# Fitting an antibody to the helices of a manganese transport regulator

A phenylalanine, large and oily on a helical surface rich in charged side chains, marks this site on the manganese transport regulator from Coriobacteriia. The binder is an antibody Fv. All structures and binding effects here come from computation, not measurement.

Target: MKQPVHESAEDYLKAVLALEREHGYVRAVDVAGRLGVSKASVSKALSKLERQKLVHVVAHDVRLTAEGRAVAERVSERHAFFRALLRAAGVEAVVADEEACRLEHCLCEDSFRKLVTALDARG

Starting antibody: VH: QVQLVQSGAEVKKPGASVKVSCKASGYIFLIAYINWVRQATGQGLEWMGWIFPAEGYTGYAQKFQGRVTMTRNTSISTAYMELSSLRSEDTAVYYCARNLLPKVFNYLDYWGQGTTVTVSS VL: QSVLTQPPSVSAAPGQKVTISCSGSSSLTSSSSISWYQQLPGTAPKLLIYDNNKRASGIPDRFSGSKSGTSATLGITGLQTGDEADYYCGTIDKSYGRPVVFGGGTKLTVL

This is the structural model for those sequences.
């Protein structure tokens, strides 16, 4: 039975991408602050992601691999899409953000593409 | 039907700014990206940047960083492109064009009619 | 910066077939699908082909697209004088910033 990249792993990769874009480098402490989790939890998660070849840690700098970046960028775009869709439907901003965070992990690429196309065709 | 309708032609002097509008209809304005593309007479298409209307996030081509500002008013489904410190080389037709999601759709599916901006002394 | 290369012009007689090529770096063209746009004189560009080979709504089947390796091709059969236009290939570079990349354009003359 194959599993996609785990939901929490995707959240970590998204956080690394965001911090990279903001500061140009990424440390575990910054990831912990961003996600509101302990430094120990971040250390454990980064080790797992490195074993999965999604990140590479060099001298305390957390770097996305090509595969890790692809996952992070996919999730970030989906977050923006679902948040925008929920806001257009009248969902309050904080709730829309929280629900988009859950929705961003749910679909494979093919299903997501079909969903977006179907929603666009309906106006 | 998806439509992008742009503001009318502008004549400007060097050093001025221009602000072009792009009113969207026929789709959910918030969920798609608006790109700005310009074309000088007899020249090719030159991408300037995009805006994501829901959040106001932007991405600008390096050439225009510092001179271009892309904004929107979500209540009237309108995107704007403002180019400052105009030079004669900025004389072009400016287009807005839609991309649903740049990581999923690799194309601009609907285009505005274009806005001619002429920069002359 | 990413570059897509097109011939500057092509020509053919009415009724004939013409192809227009579009090539780029392997990193750009192998990871991204190619789109094609038609710009009739004095008008905005219009989407013809997306996802390498799919026709946009209302585009007749004498327009076709294909992609092989680092090269994409727009094909037009049964040329009509109304096909005289500029044709652009394009894609969205999936690298940082997601810039839209266009070819330099190809002027099609129908003689």
């Amino acid at each position: 039975m194959k599993q996609p990249v785990h939901e929490s792993a995707e959240d970590y990769l998204k956080a690394v991408l965001a911090l990279e874009r903001e500061h140009g480098y990424v440390r575990a402490v910054d990831v912990a602050g961003r996600l509101g989790v302990s430094k120990a939890s971040v250390s454990k998660a980064l080790s797992k992601l490195e074993r999965q070849k999604l990140v590479h840690v060099v001298a305390h700098d957390v770097r996305l691999t090509a595969e890790g970046r692809a996952v992070a960028e996919r999730v970030s775009e989906r977050h923006a899409f679902f948040r925008a869709l929920l806001r257009a439907a009248g969902v309050e901003a904080v709730v829309a953000d929280e629900e988009a965070c859950r929705l961003e992990h749910c679909l494979c690429e093919d299903s997501f593409r079909k969903l977006v196309t179907a929603l666009d065709a309906r106006g | 039907q998806v439509q992008l309708v742009q503001s009318g032609a502008e004549v400007k002097k060097p050093g001025a700014s221009v602000k072009v509008s792009c009113k969207a209809s026929g789709y959910i304005f918030l969920i798609a990206y608006i790109n700005w593309v310009r074309q000088a007479t007899g020249q090719g298409l030159e991408w300037m940047g995009w805006i994501f209307p829901a959040e106001g996030y932007t991405g600008y081509a390096q050439k225009f960083q510092g001179r271009v500002t892309m904004t929107r008013n979500t209540s009237i489904s309108t995107a704007y492109m403002e180019l400052s410190s105009l030079r004669s080389e900025d004389t072009a037709v400016y287009y807005c064009a839609r991309n649903l999601l740049p990581k999923v759709f690799n194309y601009l599916d609907y285009w505005g009619q274009g806005t001619t901006v002429t920069v002359s002394s | 910066q990413s570059v897509l290369t097109q011939p500057p012009s092509v020509s053919a007689a009415p009724g004939q077939k013409v192809t227009i090529s579009c090539s780029g770096s392997s990193s750009l063209t192998s990871s991204s699908s190619i789109s094609w746009y038609q710009q009739l004189p004095g008008t905005a560009p219009k989407l013809l082909i997306y996802d390498n080979n799919k026709r946009a709504s209302g585009i007749p089947d004498r327009f076709s697209g294909s992609k092989s390796g680092t090269s994409a091709t727009l094909g037009i059969t049964g040329l009509q004088t109304g096909d005289e236009a500029d044709y652009y290939c394009g894609t969205i570079d999936k690298s940082y910033g997601r810039p839209v990349v266009f070819g330099g354009g190809t002027k099609l003359t129908v003689l």

That phenylalanine is target F81, and heavy I31 and L101 start out against it. Antibody residues are labelled heavy or light and numbered sequentially along each chain.

## 1. Heavy I28L and light G97T

Binding is evaluated for heavy I28L with light G97T, which together are predicted to help. In CDR-H1, leucine rests on target G123 just as isoleucine does, and light 97 has no lasting target contact either way. Neighbouring light R98 no longer sits near target R21, which may relieve repulsion, though neither replacement can be credited alone. Both enter the running best.

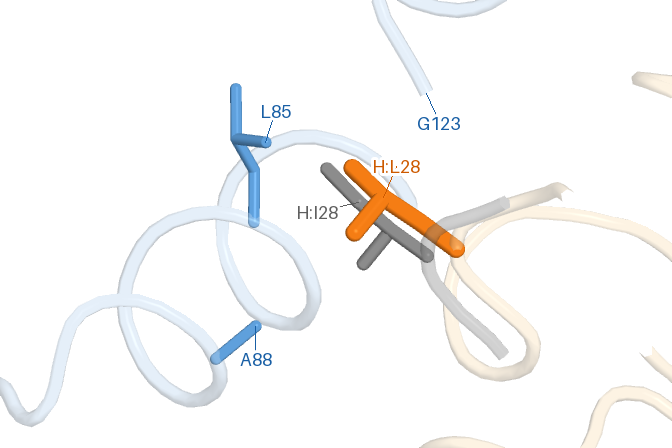
Heavy I28L, with the old side chain gray, the new one orange, and target L85, A88 and G123 blue. In every panel, a dashed line is a polar contact in that particular model; the text goes by what most predictions agree on, which may be fewer bonds.

## 2. Heavy R98H

Next comes heavy R98H, predicted to bind far more weakly than the running best. The arginine, at the base of CDR-H3, forms a salt bridge with target D120; with histidine, the antibody cannot be placed reliably. Shorter and mostly neutral, histidine probably cannot sustain that pairing. Arginine stays.

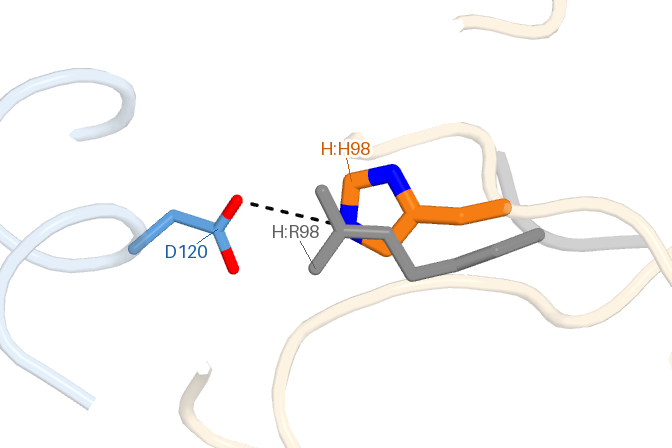
Heavy R98H beside target D120.

## 3. Heavy E55D and K103Y

In the heavy E55D and K103Y mutant, modelled recognition of the target is better. Shortening heavy 55 gives up a salt bridge to target R83 and leaves it grazing target A80. The tyrosine lies along target E73, R74 and E77 as lysine does, but without the backbone hydrogen bond to E77.

Elsewhere, heavy Y57 gains packing and a hydrogen bond with target R21, and light Y96 meets target R69. These gains may outweigh the losses. Both replacements carry forward.

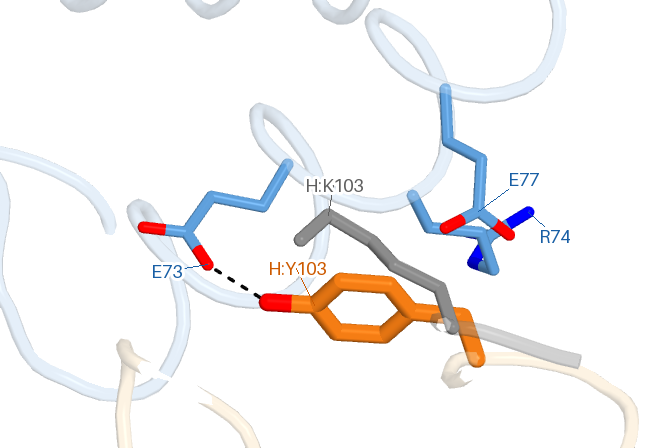
Heavy K103Y with target E73, R74 and E77.

## 4. Heavy L101F and light D51K

With heavy L101F and light D51K, predicted binding is greatly diminished, and no dependable pose emerges. In the running best, the leucine nestles among target E77, F81, F112 and V116, while the aspartate pairs with target R113. Phenylalanine may crowd that pocket, and lysine would face a like charge. Either could be responsible, and neither is kept.

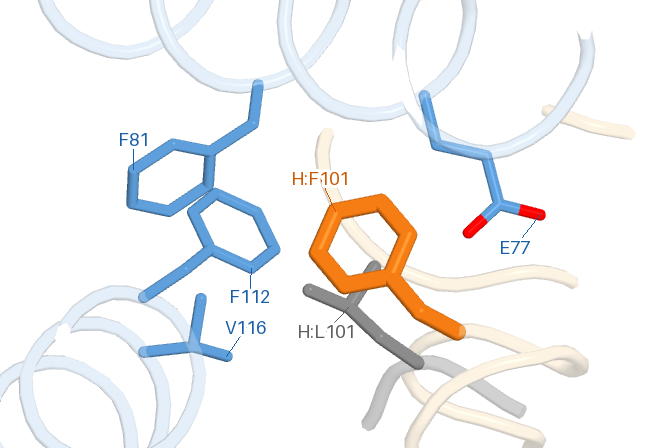
Heavy L101F with target E77, F81, F112 and V116.

## 5. Heavy Y57D and R98N

Once heavy Y57D and R98N are made, the antibody is expected to bind far more loosely. Its position on the target becomes uncertain, so only the old contacts can be read: tyrosine stacked against and hydrogen-bonded to target R21, and arginine bridged to target D120. Losing the arginine could suffice, as mutant 2 suggests, leaving the cost of Y57D unknown. The running best stands.

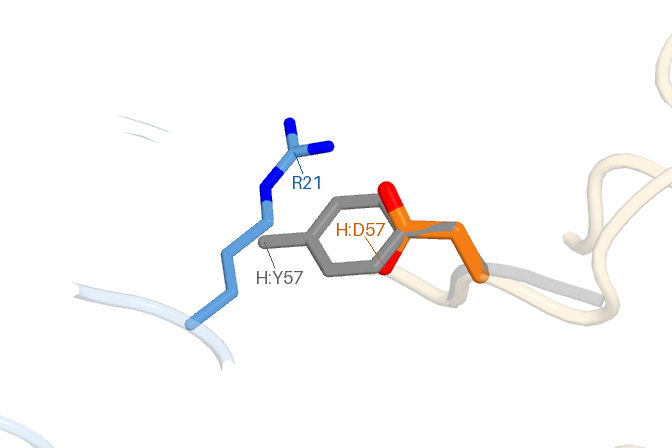
Heavy Y57D near target R21, with the mutant laid onto the earlier design's pose.

## 6. Heavy A54V and Y57W

As for heavy A54V with Y57W, the antibody ends up with worse predicted binding. In CDR-H2, valine settles against target A84, which alanine only brushes. Tryptophan still leans on target R21 but lacks tyrosine's hydrogen bond. That loss may matter, or the added bulk at either position may fit poorly. Both are dropped.

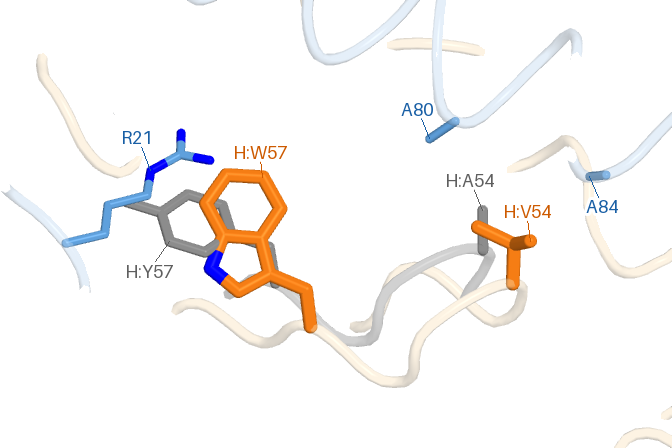
Heavy Y57W and A54V with target R21, A80 and A84.

## 7. Heavy A54Y and L101R

Binding is computed for heavy A54Y with L101R, which hurt it badly. No trustworthy complex results. Arginine would bring a charge into the leucine's largely hydrophobic seat by target F81, F112 and V116, while tyrosine needs much more room than alanine beside target A84. The two effects cannot be separated, and the running best is unchanged.

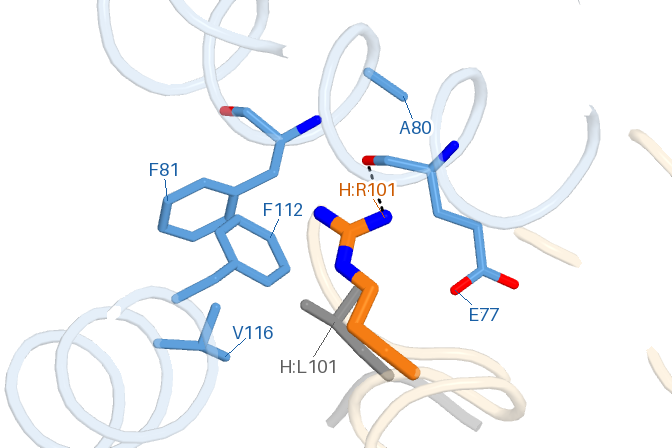
Heavy L101R with target E77, A80, F81, F112 and V116.

## 8. Heavy F52Y and Y103K

Heavy F52Y with Y103K gives an antibody predicted to bind more strongly than the running best. The ring at heavy 52 stays against target A80. The restored lysine regains its backbone hydrogen bond to target E77 and forms a salt bridge with target E73, a natural match for this acidic stretch.

Both replacements are kept. Heavy 103 has now changed in each direction within an improved pair, so these mutants cannot rank lysine against tyrosine.

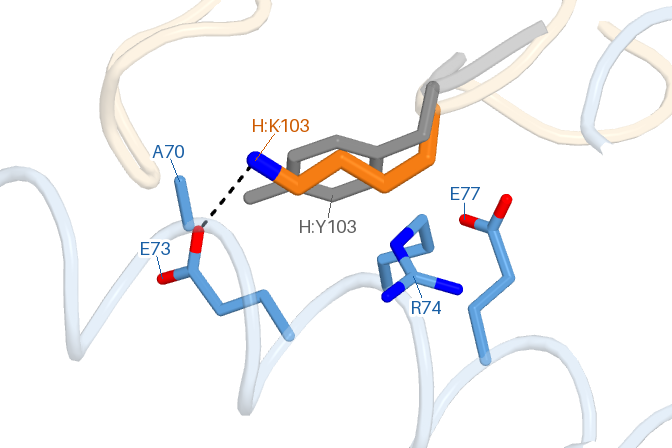
Heavy Y103K with target A70, E73, R74 and E77.

## 9. Heavy Y33F and L101V

In the heavy Y33F and L101V mutant, predicted recognition is much poorer. Valine still touches target E77 and F112 but loses F81 and V116, suggesting it is too short for the pocket. Heavy 33 loses its hydroxyl and its faint contact with target E77, which may also contribute.

Heavy Y57 leaves target R21, and heavy P102 leaves target E77. New contacts from heavy L30, Y52 and A54 to target A88, A80 and A84 apparently do not compensate. The pair is set aside.

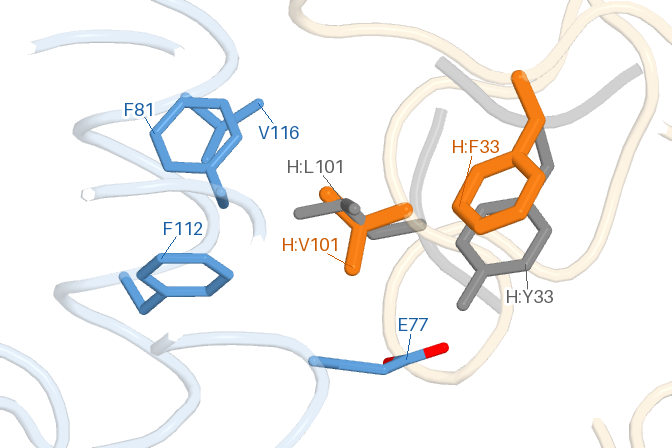
Heavy L101V and Y33F with target E77, F81, F112 and V116.

## 10. Light D51E and Y96M

With light D51E and Y96M, computed binding is roughly preserved. The salt bridge from light 51 to target R113 fades to a glancing touch, while light 96 trades target A66 for E73. These contacts may count for little, or the changes may cancel. The running best stays as it is.

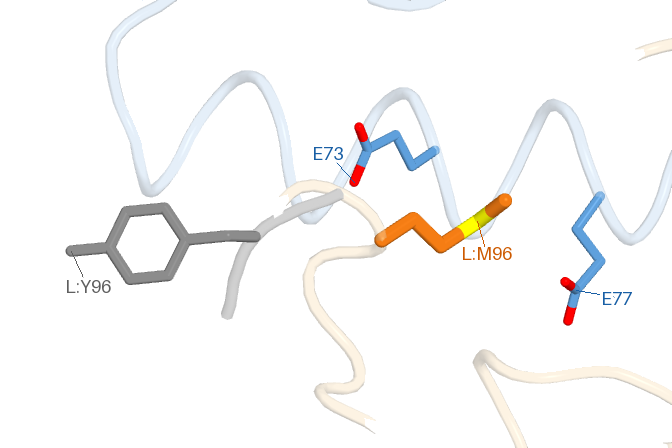
Light Y96M with target E73 and E77, the old binder laid onto the new pose.

## 11. Heavy F105I and Y107F

Once heavy F105I and Y107F are in place, the antibody is predicted to hold the target much more loosely. Isoleucine keeps phenylalanine's contact with target R113 but loses V116, which heavy L100 picks up. Heavy 107 skims target R113 before and after.

Such modest shifts hardly explain the drop. A branch next to the backbone at heavy 105, or the missing hydroxyl at heavy 107, might disturb CDR-H3 itself. Neither is retained.

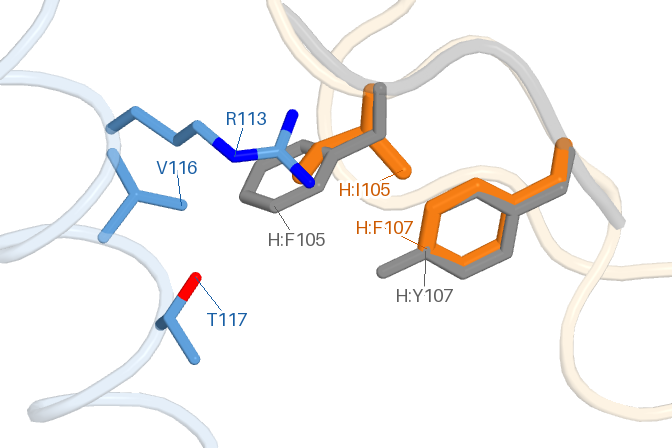
Heavy F105I and Y107F with target R113, V116 and T117.

## 12. Heavy F105P

As for heavy F105P, the antibody ends up binding better in the prediction. Proline gives up the packing against target R113 and V116 and makes no persistent contact of its own. Heavy P102 also loses packing with target E77, as does heavy K103 with target E73 and E77.

In exchange, heavy L30 reaches target A84, and heavy I31 reaches target L119 and D120. Proline restricts the backbone, so it plausibly reshapes CDR-H3 and lets CDR-H1 sit closer. This becomes the running best.

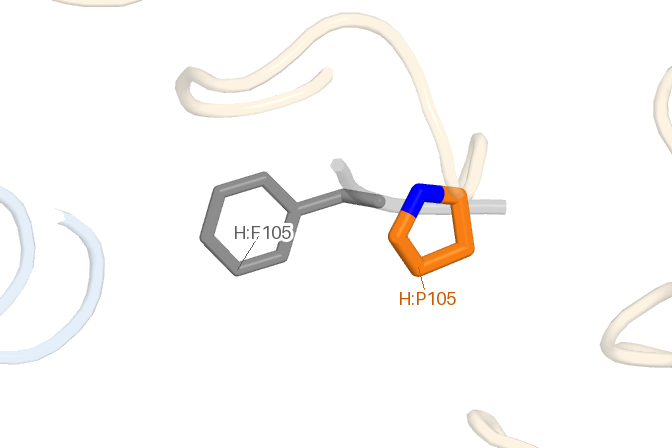
Heavy F105P, the old binder laid onto the new pose, with no target residue near enough to draw.

## 13. Heavy K103H

Binding is evaluated for heavy K103H, which is predicted to hurt it severely. Lysine contributes a backbone hydrogen bond to target E77. Histidine also hydrogen-bonds to E77 and adds packing against target E73 and R74, while heavy I31 loses target L119.

The local contacts do not explain this, and a neutral ring is tolerated here in mutant 3. Histidine may shift how this version of the loop seats the antibody. Lysine remains.

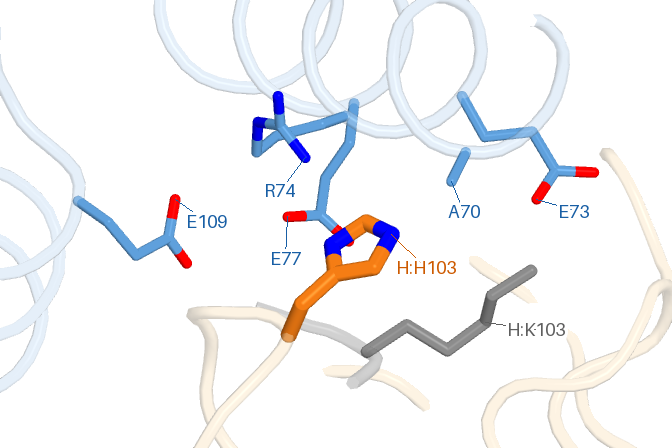
Heavy K103H with target A70, E73, R74, E77 and E109.

## 14. Heavy L101Y and P102K

The heavy L101Y and P102K mutant is expected to bind far more weakly than the running best. Tyrosine abandons the leucine's pocket for target R113, probably because it does not fit. Lysine loses proline's packing on target F112 and R113, gaining a backbone hydrogen bond to target E77 but approaching the like charge of target R21. Heavy Y52 and K103 both lose their hydrogen bonds with target E77. Either replacement could drive this rearrangement, and both are discarded.

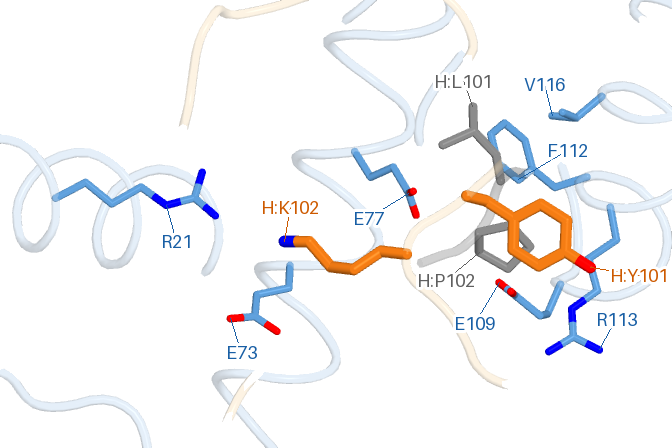
Heavy L101Y and P102K with target residues including R21, E77, F112, R113 and V116.

## 15. Heavy R98K

In the heavy R98K mutant, modelled recognition is far poorer. Lysine keeps the positive charge that pairs with target D120, yet yields no convincing pose. Charge alone therefore seems insufficient: arginine's reach and flat, hydrogen-bonding guanidinium probably matter, for the salt bridge or for supporting the loop. Arginine is retained.

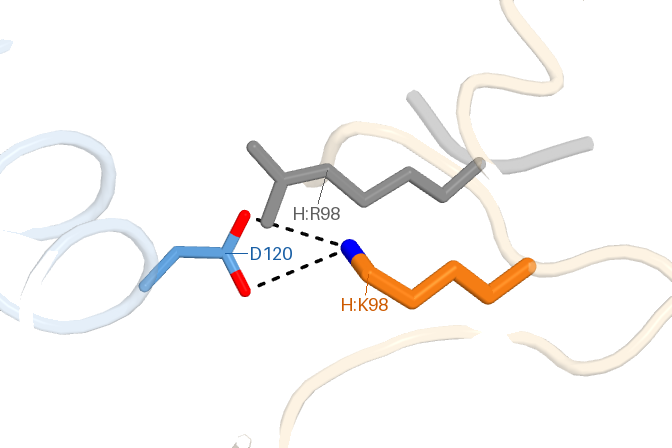
Heavy R98K beside target D120.

## What the target wants

The best design overall is mutant 12, carrying heavy I28L, F52Y, E55D and F105P with light G97T. Its predicted binding is far better than that of the start, and its interface is modelled with confidence.

Final antibody: VH: QVQLVQSGAEVKKPGASVKVSCKASGYLFLIAYINWVRQATGQGLEWMGWIYPADGYTGYAQKFQGRVTMTRNTSISTAYMELSSLRSEDTAVYYCARNLLPKVPNYLDYWGQGTTVTVSS VL: QSVLTQPPSVSAAPGQKVTISCSGSSSLTSSSSISWYQQLPGTAPKLLIYDNNKRASGIPDRFSGSKSGTSATLGITGLQTGDEADYYCGTIDKSYTRPVVFGGGTKLTVL

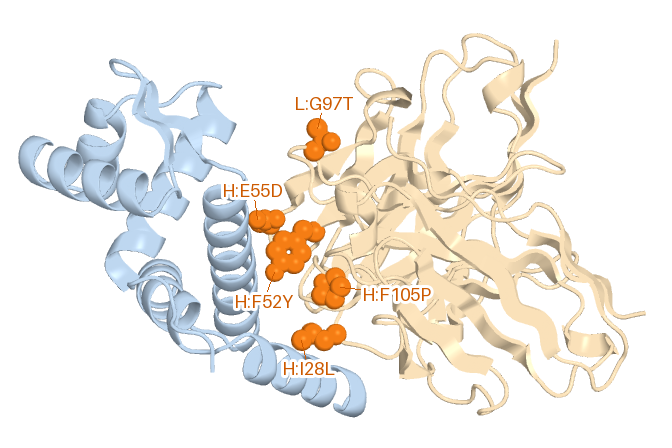
The final complex, with the target pale blue, the antibody pale orange, and side chains that differ from the start as orange spheres.

The predictions favor an interface carried by the heavy chain, with arginine at heavy 98 facing target D120 and leucine at heavy 101 among target E77, F81, F112 and V116. Avoid replacing the arginine, even with lysine. Every mutant with a smaller, aromatic or charged residue at heavy 101 also fares far worse, although each carries a second replacement.

Around this core, the favored design lays aliphatic heavy I31 against target F81 and L119, and heavy P102 against target F112 and R113. It offers target E77 hydrogen bonds from heavy Y33, Y52 and the backbone of heavy K103, and meets target R21 with heavy Y57. Lysine is preferred to histidine at heavy 103, and proline to phenylalanine at heavy 105. In both places the residue touching less of the target does better, which suggests choosing side chains there for how they seat the whole loop.